User: The target is a DUF4376 domain-containing protein from Janthinobacterium.

Target sequence: MSGDCDRKEFLMGTIIINSDGTQTNERTGKTIPPQPSEYHEYDVAADMWIDARTLDGVKARTWDRIKAARCMAEAADFACDGVVYQADKDRIVGATQLALMAQAAGRPYSIDWTLSNNTHLTLDAAGMIAVGAALGAQVAEAFAIGLHLRQQIAAANSFEELEAIVWPARSDV

Starting minibinder: FFFFFSSSSSSDSLELIRDLLLYFHKQMGEFWAEFYLQERAKEFKLSDDEVEEFLDYLRENPDEDSDF

Modelled complex:
């Protein structure tokens, strides 16, 4: 799948590549130092590396990074009543819905649940609903953290401030 | 553990609850958003009328807001 590669090529007509692999600006005759970072583009006319980033561009990439971390936090294993579950949203949503329907109808409910370590347990309606509520709480917490960090991104005024905005360490409580 | 909920203004609080419910709808589907709303109505200090308004909102609005 070709991505967005069309606009990233470097113009080579005014740069001399020496036999030892170093580069010279033909216009100035000076050696071009190594690229300072992946974000720098060489400006031949100015004979300097230019940080090509904008504040808004870095804010957008920072938000993408935070959204990815939020997705991971939502998908993390979670504990409910001393048991650790995988955050399988589709499976848990479906089972919780059926448990609620059975409870409302006064019908017995039982489900065999396979855990990440391939052991099994049997959940009644109340147990399945509690698992659903625990996953819901994890998703809500991740969303709230994401909102807080998004506000920090919007308020940031430098690349250094944006670099410091990170997903918090998970609490082991 | 981080519930982002401030009650300094009720309209601001309702907007935050709405955004969370839309996020749940997007991530987990309409059923889960309604389940979470009903489980948390007391914690959100919502009246019965407010809960019904949110339920109607969730049933009538798609999860098309992707900027969360």
């Amino acid at each position: 799948m070709s991505g967005d590669c069309d606009r990233k090529e470097f113009l080579m007509g005014t740069i001399i590549i020496n036999s030892d692999g170093t580069q010279t600006n033909e216009r100035t005759g000076k050696t071009i130092p190594p690229q300072p970072s992946e974000y720098h583009e060489y400006d031949v006319a100015a004979d300097m590396w230019i940080d090509a980033r904008t504040l808004d561009g870095v804010k957008a990439r920072t938000w993408d990074r935070i959204k990815a971390a939020r997705c991971m936090a939502e998908a993390a294993d979670f504990a409910c009543d001393g048991v650790v579950y995988q955050a399988d949203k589709d499976r848990i949503v479906g089972a919780t819905q059926l448990a609620l329907m059975a409870q409302a109808a006064g019908r017995p409910y039982s489900i065999d649940w396979t855990l990440s370590n391939n052991t099994h347990l049997t959940l009644d309606a109340a147990g399945m609903i509690a698992v659903g509520a625990a996953l819901g709480a994890q998703v809500a917490e991740a969303f709230a953290i994401g909102l807080h960090l998004r506000q920090q991104i919007a308020a940031a005024n430098s690349f250094e401030e944006l670099e410091a905005i990170v997903w918090p360490a998970r609490s082991d409580v | 553990f981080f519930f982002f909920f401030s009650s300094s203004s009720s309209s601001d609080s309702l907007e935050l609850i709405r955004d969370l419910l839309l996020y749940f709808h997007k991530q987990m589907g309409e059923f889960w958003a309604e389940f979470y709303l009903q489980e948390r109505a007391k914690e959100f200090k919502l009246s019965d009328d407010e809960v019904e308004e949110f339920l109607d909102y969730l049933r009538e609005n798609p999860d098309e807001d992707s900027d969360f």

Model: All structures here are computer models, and the effects on binding are predicted from them rather than measured.

User: The first trial changes binder phenylalanine 2 to valine. This loop residue grazes target Ala140 and Glu141. Does the variant hold on more tightly?

Model: Seemingly not; its predicted grip stays similar. Val2 makes no lasting contact. The starting design remains the parent, the best design so far.

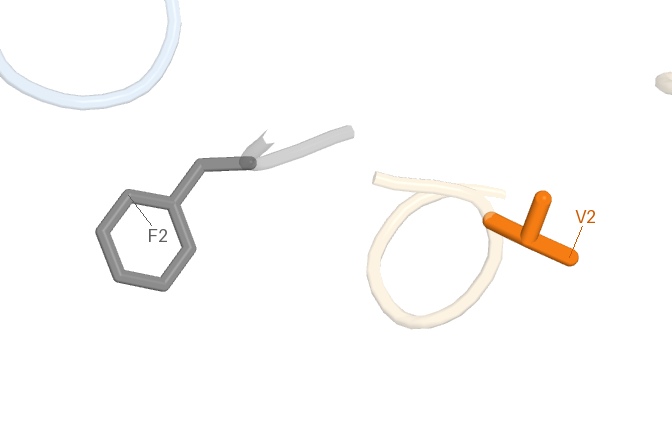
Phenylalanine 2 to valine, overlaid with the old side chain gray and the new orange; target residues, otherwise blue, are too distant to appear. The close-ups each come from a single predicted structure, whose polar contacts are dashed; the text goes by what most predictions agree on, which may be fewer bonds.

User: What's the verdict on phenylalanine 35 to lysine plus phenylalanine 68 to tyrosine? Phe35, in the binder's second helix, touches target Thr96, Leu100, Ile129 and Ala133. Terminal Phe68 meets target Phe143 and has a backbone hydrogen bond with Arg70.

Model: Unfavourable, with far weaker predicted binding. No reliable bound arrangement emerges. A charge on that mostly nonpolar patch may be responsible, but this trial cannot separate the substitutions.

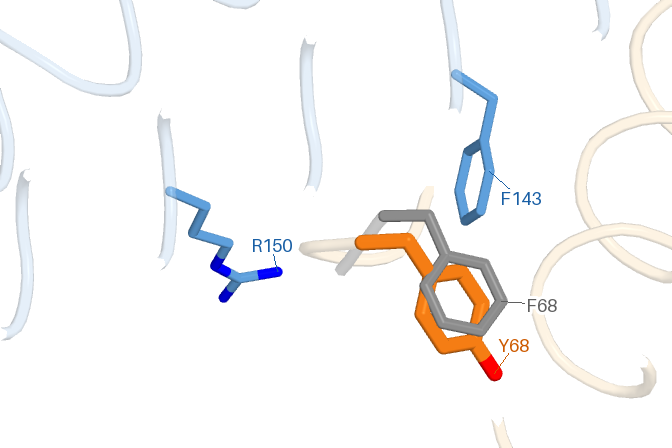
Phenylalanine 68 to tyrosine, beside target Phe143 and Arg150.

User: Does methionine 28 to glutamate make the binder stickier? Met28, in the loop between helices, rests against target Lys89, Val93 and Leu135.

Model: No, it is predicted to be far less sticky, and its placement becomes uncertain. Burying a carboxylate beside valine and leucine is probably costly, despite the nearby lysine.

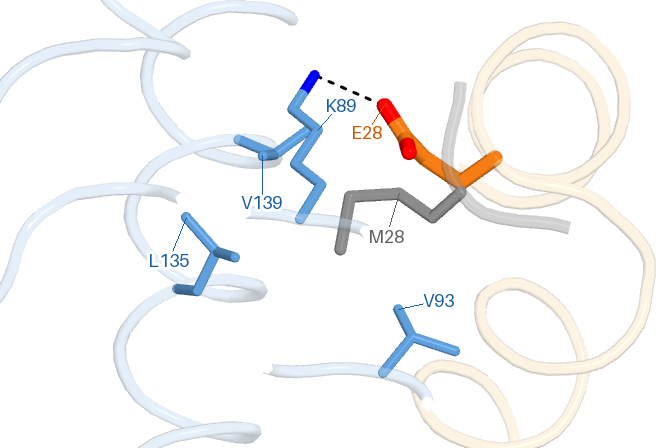
Methionine 28 to glutamate, with target Lys89, Val93, Leu135 and Val139.

User: Take phenylalanine 2 to asparagine, phenylalanine 31 to methionine, phenylalanine 35 to asparagine and tyrosine 36 to leucine together. On the target, Phe2 grazes Ala140 and Glu141, Phe31 meets Gln97 and Leu100, Phe35 covers the Ile129 patch, and Tyr36 covers Gly136 and Ala140. Does this hurt binding?

Model: Yes, predicted binding suffers greatly, leaving no trustworthy contacts. Stripping three rings from the second helix probably spoils its packing, though no single substitution can be blamed.

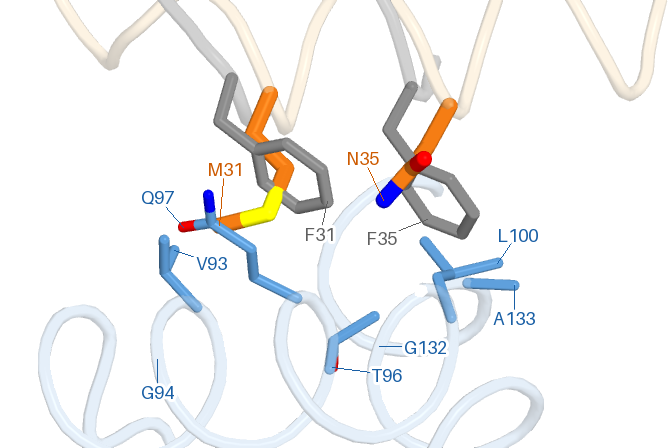
Phenylalanine 35 to asparagine and phenylalanine 31 to methionine, overlaid on the parent's pose near target Thr96, Gln97, Leu100 and Ala133.

User: Tyr23, in the binder's first helix, hydrogen-bonds to target Arg70 and Glu74 and lies against Val139 and Phe143. Does tyrosine 23 to isoleucine give a stronger binder?

Model: No, a far weaker one is predicted, with no dependable pose. Isoleucine lacks both the hydroxyl and the ring, and either loss could matter.

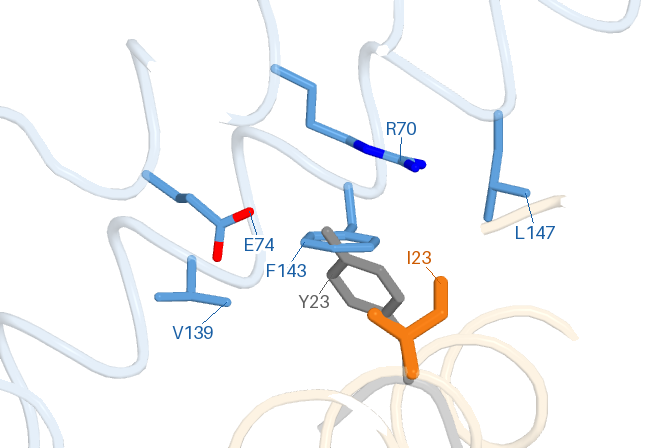
Tyrosine 23 to isoleucine, with target Arg70, Glu74, Val139 and Phe143.

User: Does phenylalanine 2 to tyrosine, where the binder brushes target Ala140 and Glu141, tighten its hold?

Model: Seemingly not; the modelled grip is similar. Tyr2 finds no stable partner, and the starting design is still the parent.

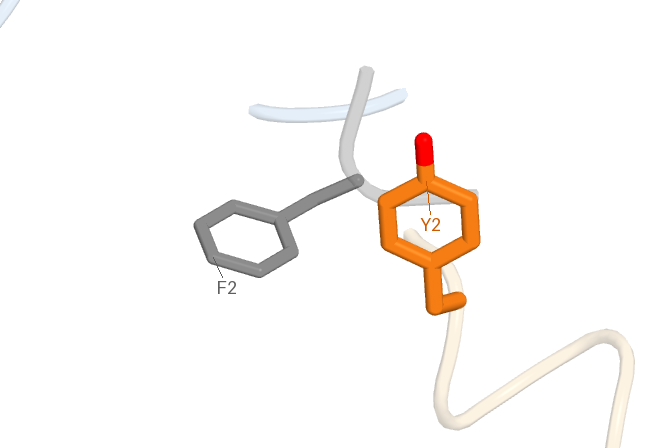
Phenylalanine 2 to tyrosine, overlaid, with no target residue nearby.

User: What's the verdict on methionine 28 to phenylalanine, at the position touching target Lys89, Val93 and Leu135?

Model: Favourable: predicted binding improves, and this becomes the parent. Phe28 keeps target Lys89 and Val93 and trades Leu135 for Val139, while binder Trp32 loses target Thr96. A rigid nonpolar ring plausibly fills this hydrophobic site better, which also fits glutamate's poor showing.

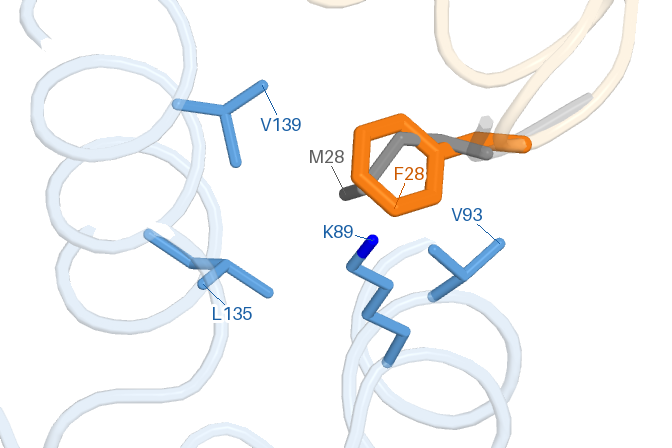
Methionine 28 to phenylalanine, with target Lys89, Val93, Leu135 and Val139.

User: In this parent, Phe2 has no persistent target contact. Does phenylalanine 2 to valine make it stickier?

Model: No, it is computed to be about equally sticky. Val2 is also unengaged and is not kept.

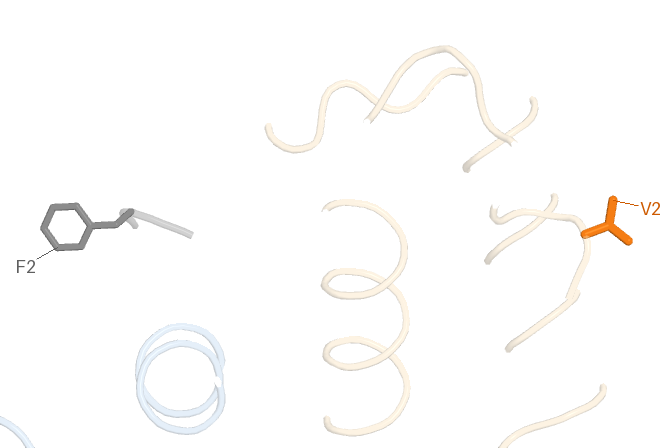
Phenylalanine 2 to valine, overlaid, with no target residue in range.

User: Does phenylalanine 1 to methionine hurt binding? Phe1 only skims target Glu141.

Model: No, predicted binding is essentially unchanged, so the parent stays. Met1 settles on nothing, but there was apparently little to lose.

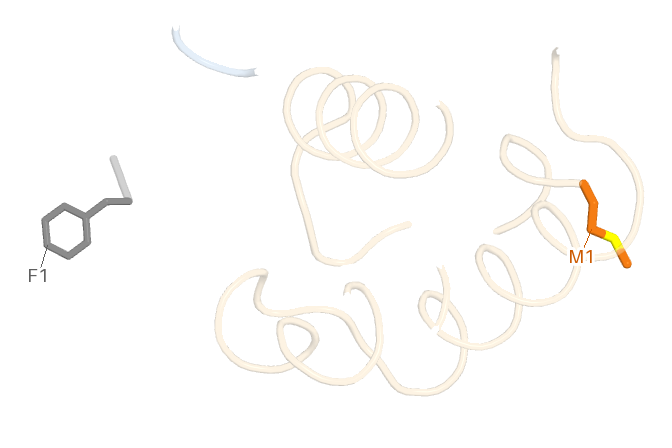
Phenylalanine 1 to methionine, overlaid, with no target residue close enough to show.

User: Next come phenylalanine 4 to tyrosine, tryptophan 32 to phenylalanine, tyrosine 36 to phenylalanine and serine 47 to threonine. In the second helix, Trp32 touches target Val93 and Gly136, and Tyr36 touches Gly136 and Ala140. The other two are unengaged loop residues. Is this a stronger binder?

Model: Yes, it is predicted to be stronger and becomes the parent. Phe32 meets target Val93, Thr96 and Gly132, Phe36 retains tyrosine's contacts, and Tyr4 and Thr47 stay free. Binder Gln27 gains a hydrogen bond to target Lys89, while binder Asp67 loses one to Trp63. Smaller, less polar rings may suit this surface, but no substitution is tested alone.

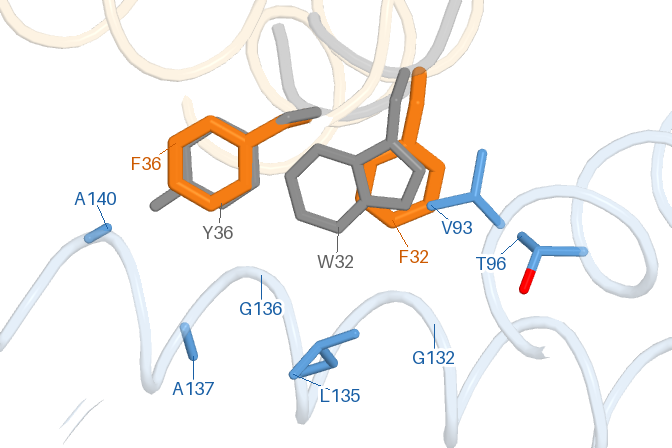
Tryptophan 32 to phenylalanine and tyrosine 36 to phenylalanine, with target Val93, Thr96, Gly132, Gly136 and Ala140.

User: Asp19, in the first helix, leans on target Phe143. Does aspartate 19 to glutamate give a tighter hold?

Model: Seemingly yes; the predicted gain is carried forward. Glu19 keeps that contact and adds a salt bridge to target Arg150, probably through its longer reach. Binder Phe32 slips off target Thr96.

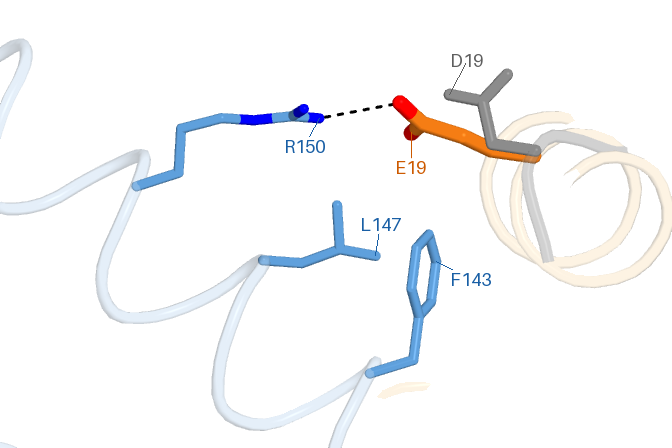
Aspartate 19 to glutamate, with target Phe143, Leu147 and Arg150.

User: What's the verdict on phenylalanine 2 to valine in this parent, where Phe2 still lacks a regular partner?

Model: Neutral. Computed binding is about the same, Val2 forms no lasting contact, and the parent stands.

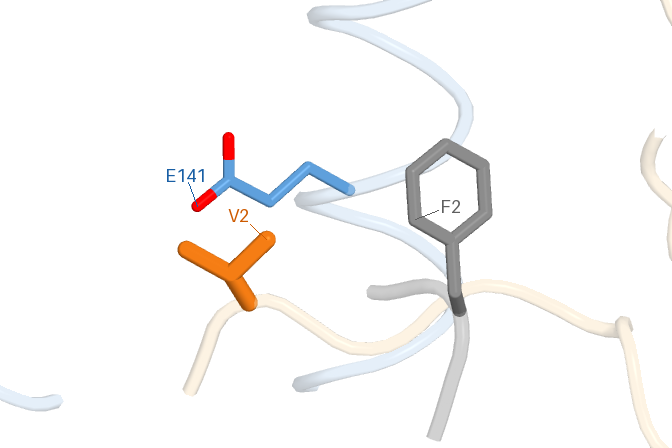
Phenylalanine 2 to valine, overlaid, near target Glu141.

User: Do phenylalanine 3 to lysine and glutamine 27 to lysine make the binder stickier? Phe3 is a free loop residue, and Gln27, ending the first helix, now only brushes target Lys89.

Model: Yes, stickier by prediction, and both enter the parent. Lys27 forms a salt bridge with target Glu74, has a backbone hydrogen bond with Lys89 and lies against Val139. Lys3 stays free, while binder Tyr4 gains target Ile145. The new charge pair is a plausible cause, though Lys3 could contribute indirectly.

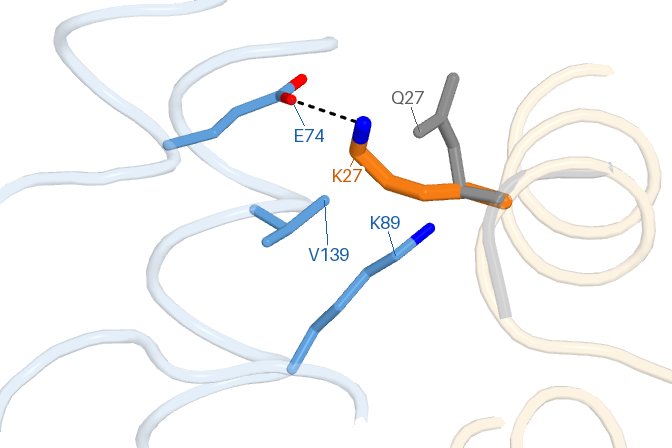
Glutamine 27 to lysine, with target Glu74, Lys89 and Val139.

User: Does phenylalanine 35 to threonine hurt binding? The ring spans target Thr96, Leu100, Ile129, Gly132 and Ala133.

Model: Yes, it hurts predicted binding badly and is dropped. Thr35 reaches only target Leu100, and binder Lys27 and Phe36 lose target Val139 and Gly136, respectively. Threonine seems too small and polar for this patch, consistent with the trials that included lysine or asparagine here.

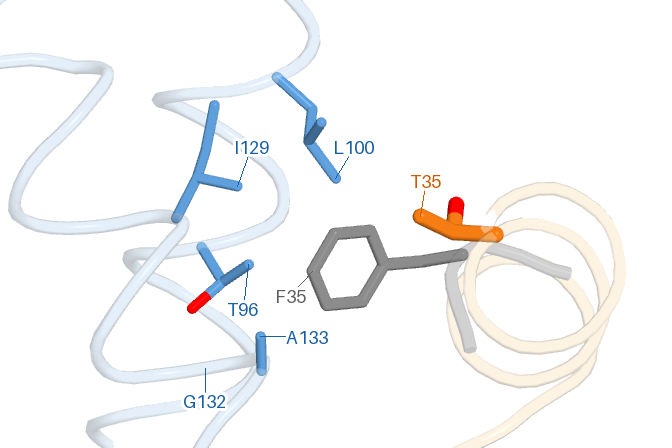
Phenylalanine 35 to threonine, with target Thr96, Leu100, Ile129, Gly132 and Ala133.

User: Binder Phe1 now rests on target Ala140 and Ala144. Does phenylalanine 1 to methionine give a stronger binder?

Model: No, it is expected to bind about as well, so the parent stays. Met1 touches target Ala137 instead, perhaps an even exchange.

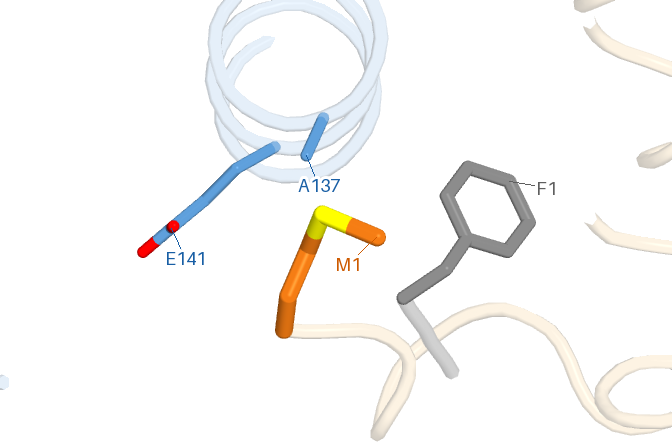
Phenylalanine 1 to methionine, overlaid, near target Ala137 and Glu141.

User: With Phe2 still unengaged, does phenylalanine 2 to valine tighten this parent's hold?

Model: Seemingly not; the predicted grip stays similar. Val2 gains no foothold and is not adopted.

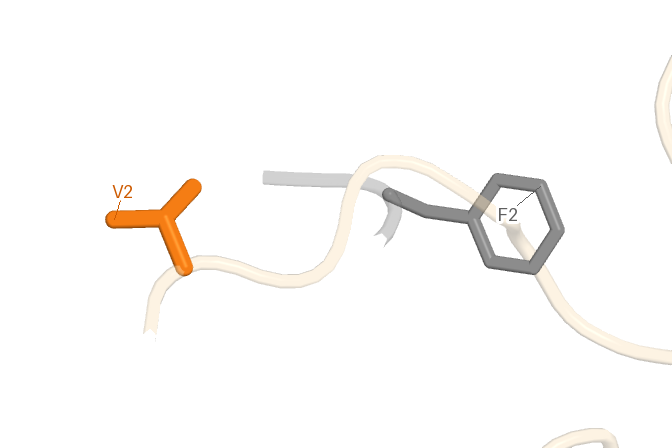
Phenylalanine 2 to valine, overlaid, with no target residue in view.

User: Which design is best overall?

Model: The parent that acquired Lys3 and Lys27, which has a confidently modelled interface and far better predicted binding than the start.

Its sequence: FFKYFSSSSSSDSLELIRELLLYFHKKFGEFFAEFFLQERAKEFKLTDDEVEEFLDYLRENPDEDSDF

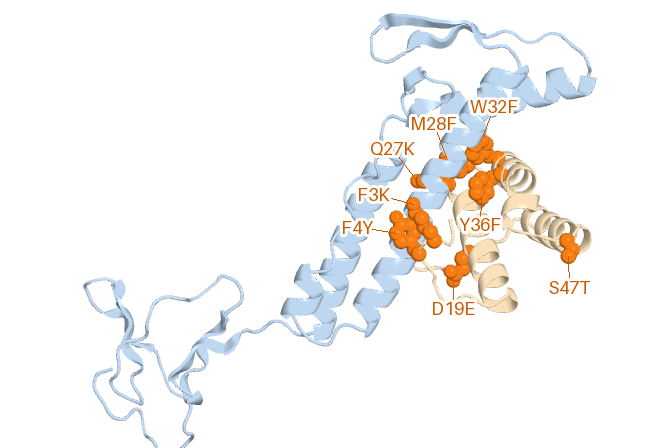
The final complex, with the target pale blue, the binder pale orange and side chains that differ from the start as orange spheres.

User: What does this target want from a binder?

Model: The predictions favor aromatic rings against its nonpolar helical surface. The clearest evidence is for binder Phe28 beside target Val93, Phe35 on the Leu100 and Ile129 patch, and Tyr23, which combines packing with a hydrogen bond to target Glu74. Binder Phe32 and Phe36 are supported only as part of a group, while Leu20, Phe24 and Phe31 make contacts never tested individually.

At the polar edge, they favor long, complementary charged side chains: binder Lys27 near target Glu74, though it arrives with another substitution, and binder Glu19 near target Arg150, though that salt bridge is absent from the final model.

Substitutions at binder positions 1 and 2 make little predicted difference. The changes to avoid are a negative charge at 28, a small or polar side chain at 35, and trading the tyrosine at 23 for an aliphatic residue such as isoleucine.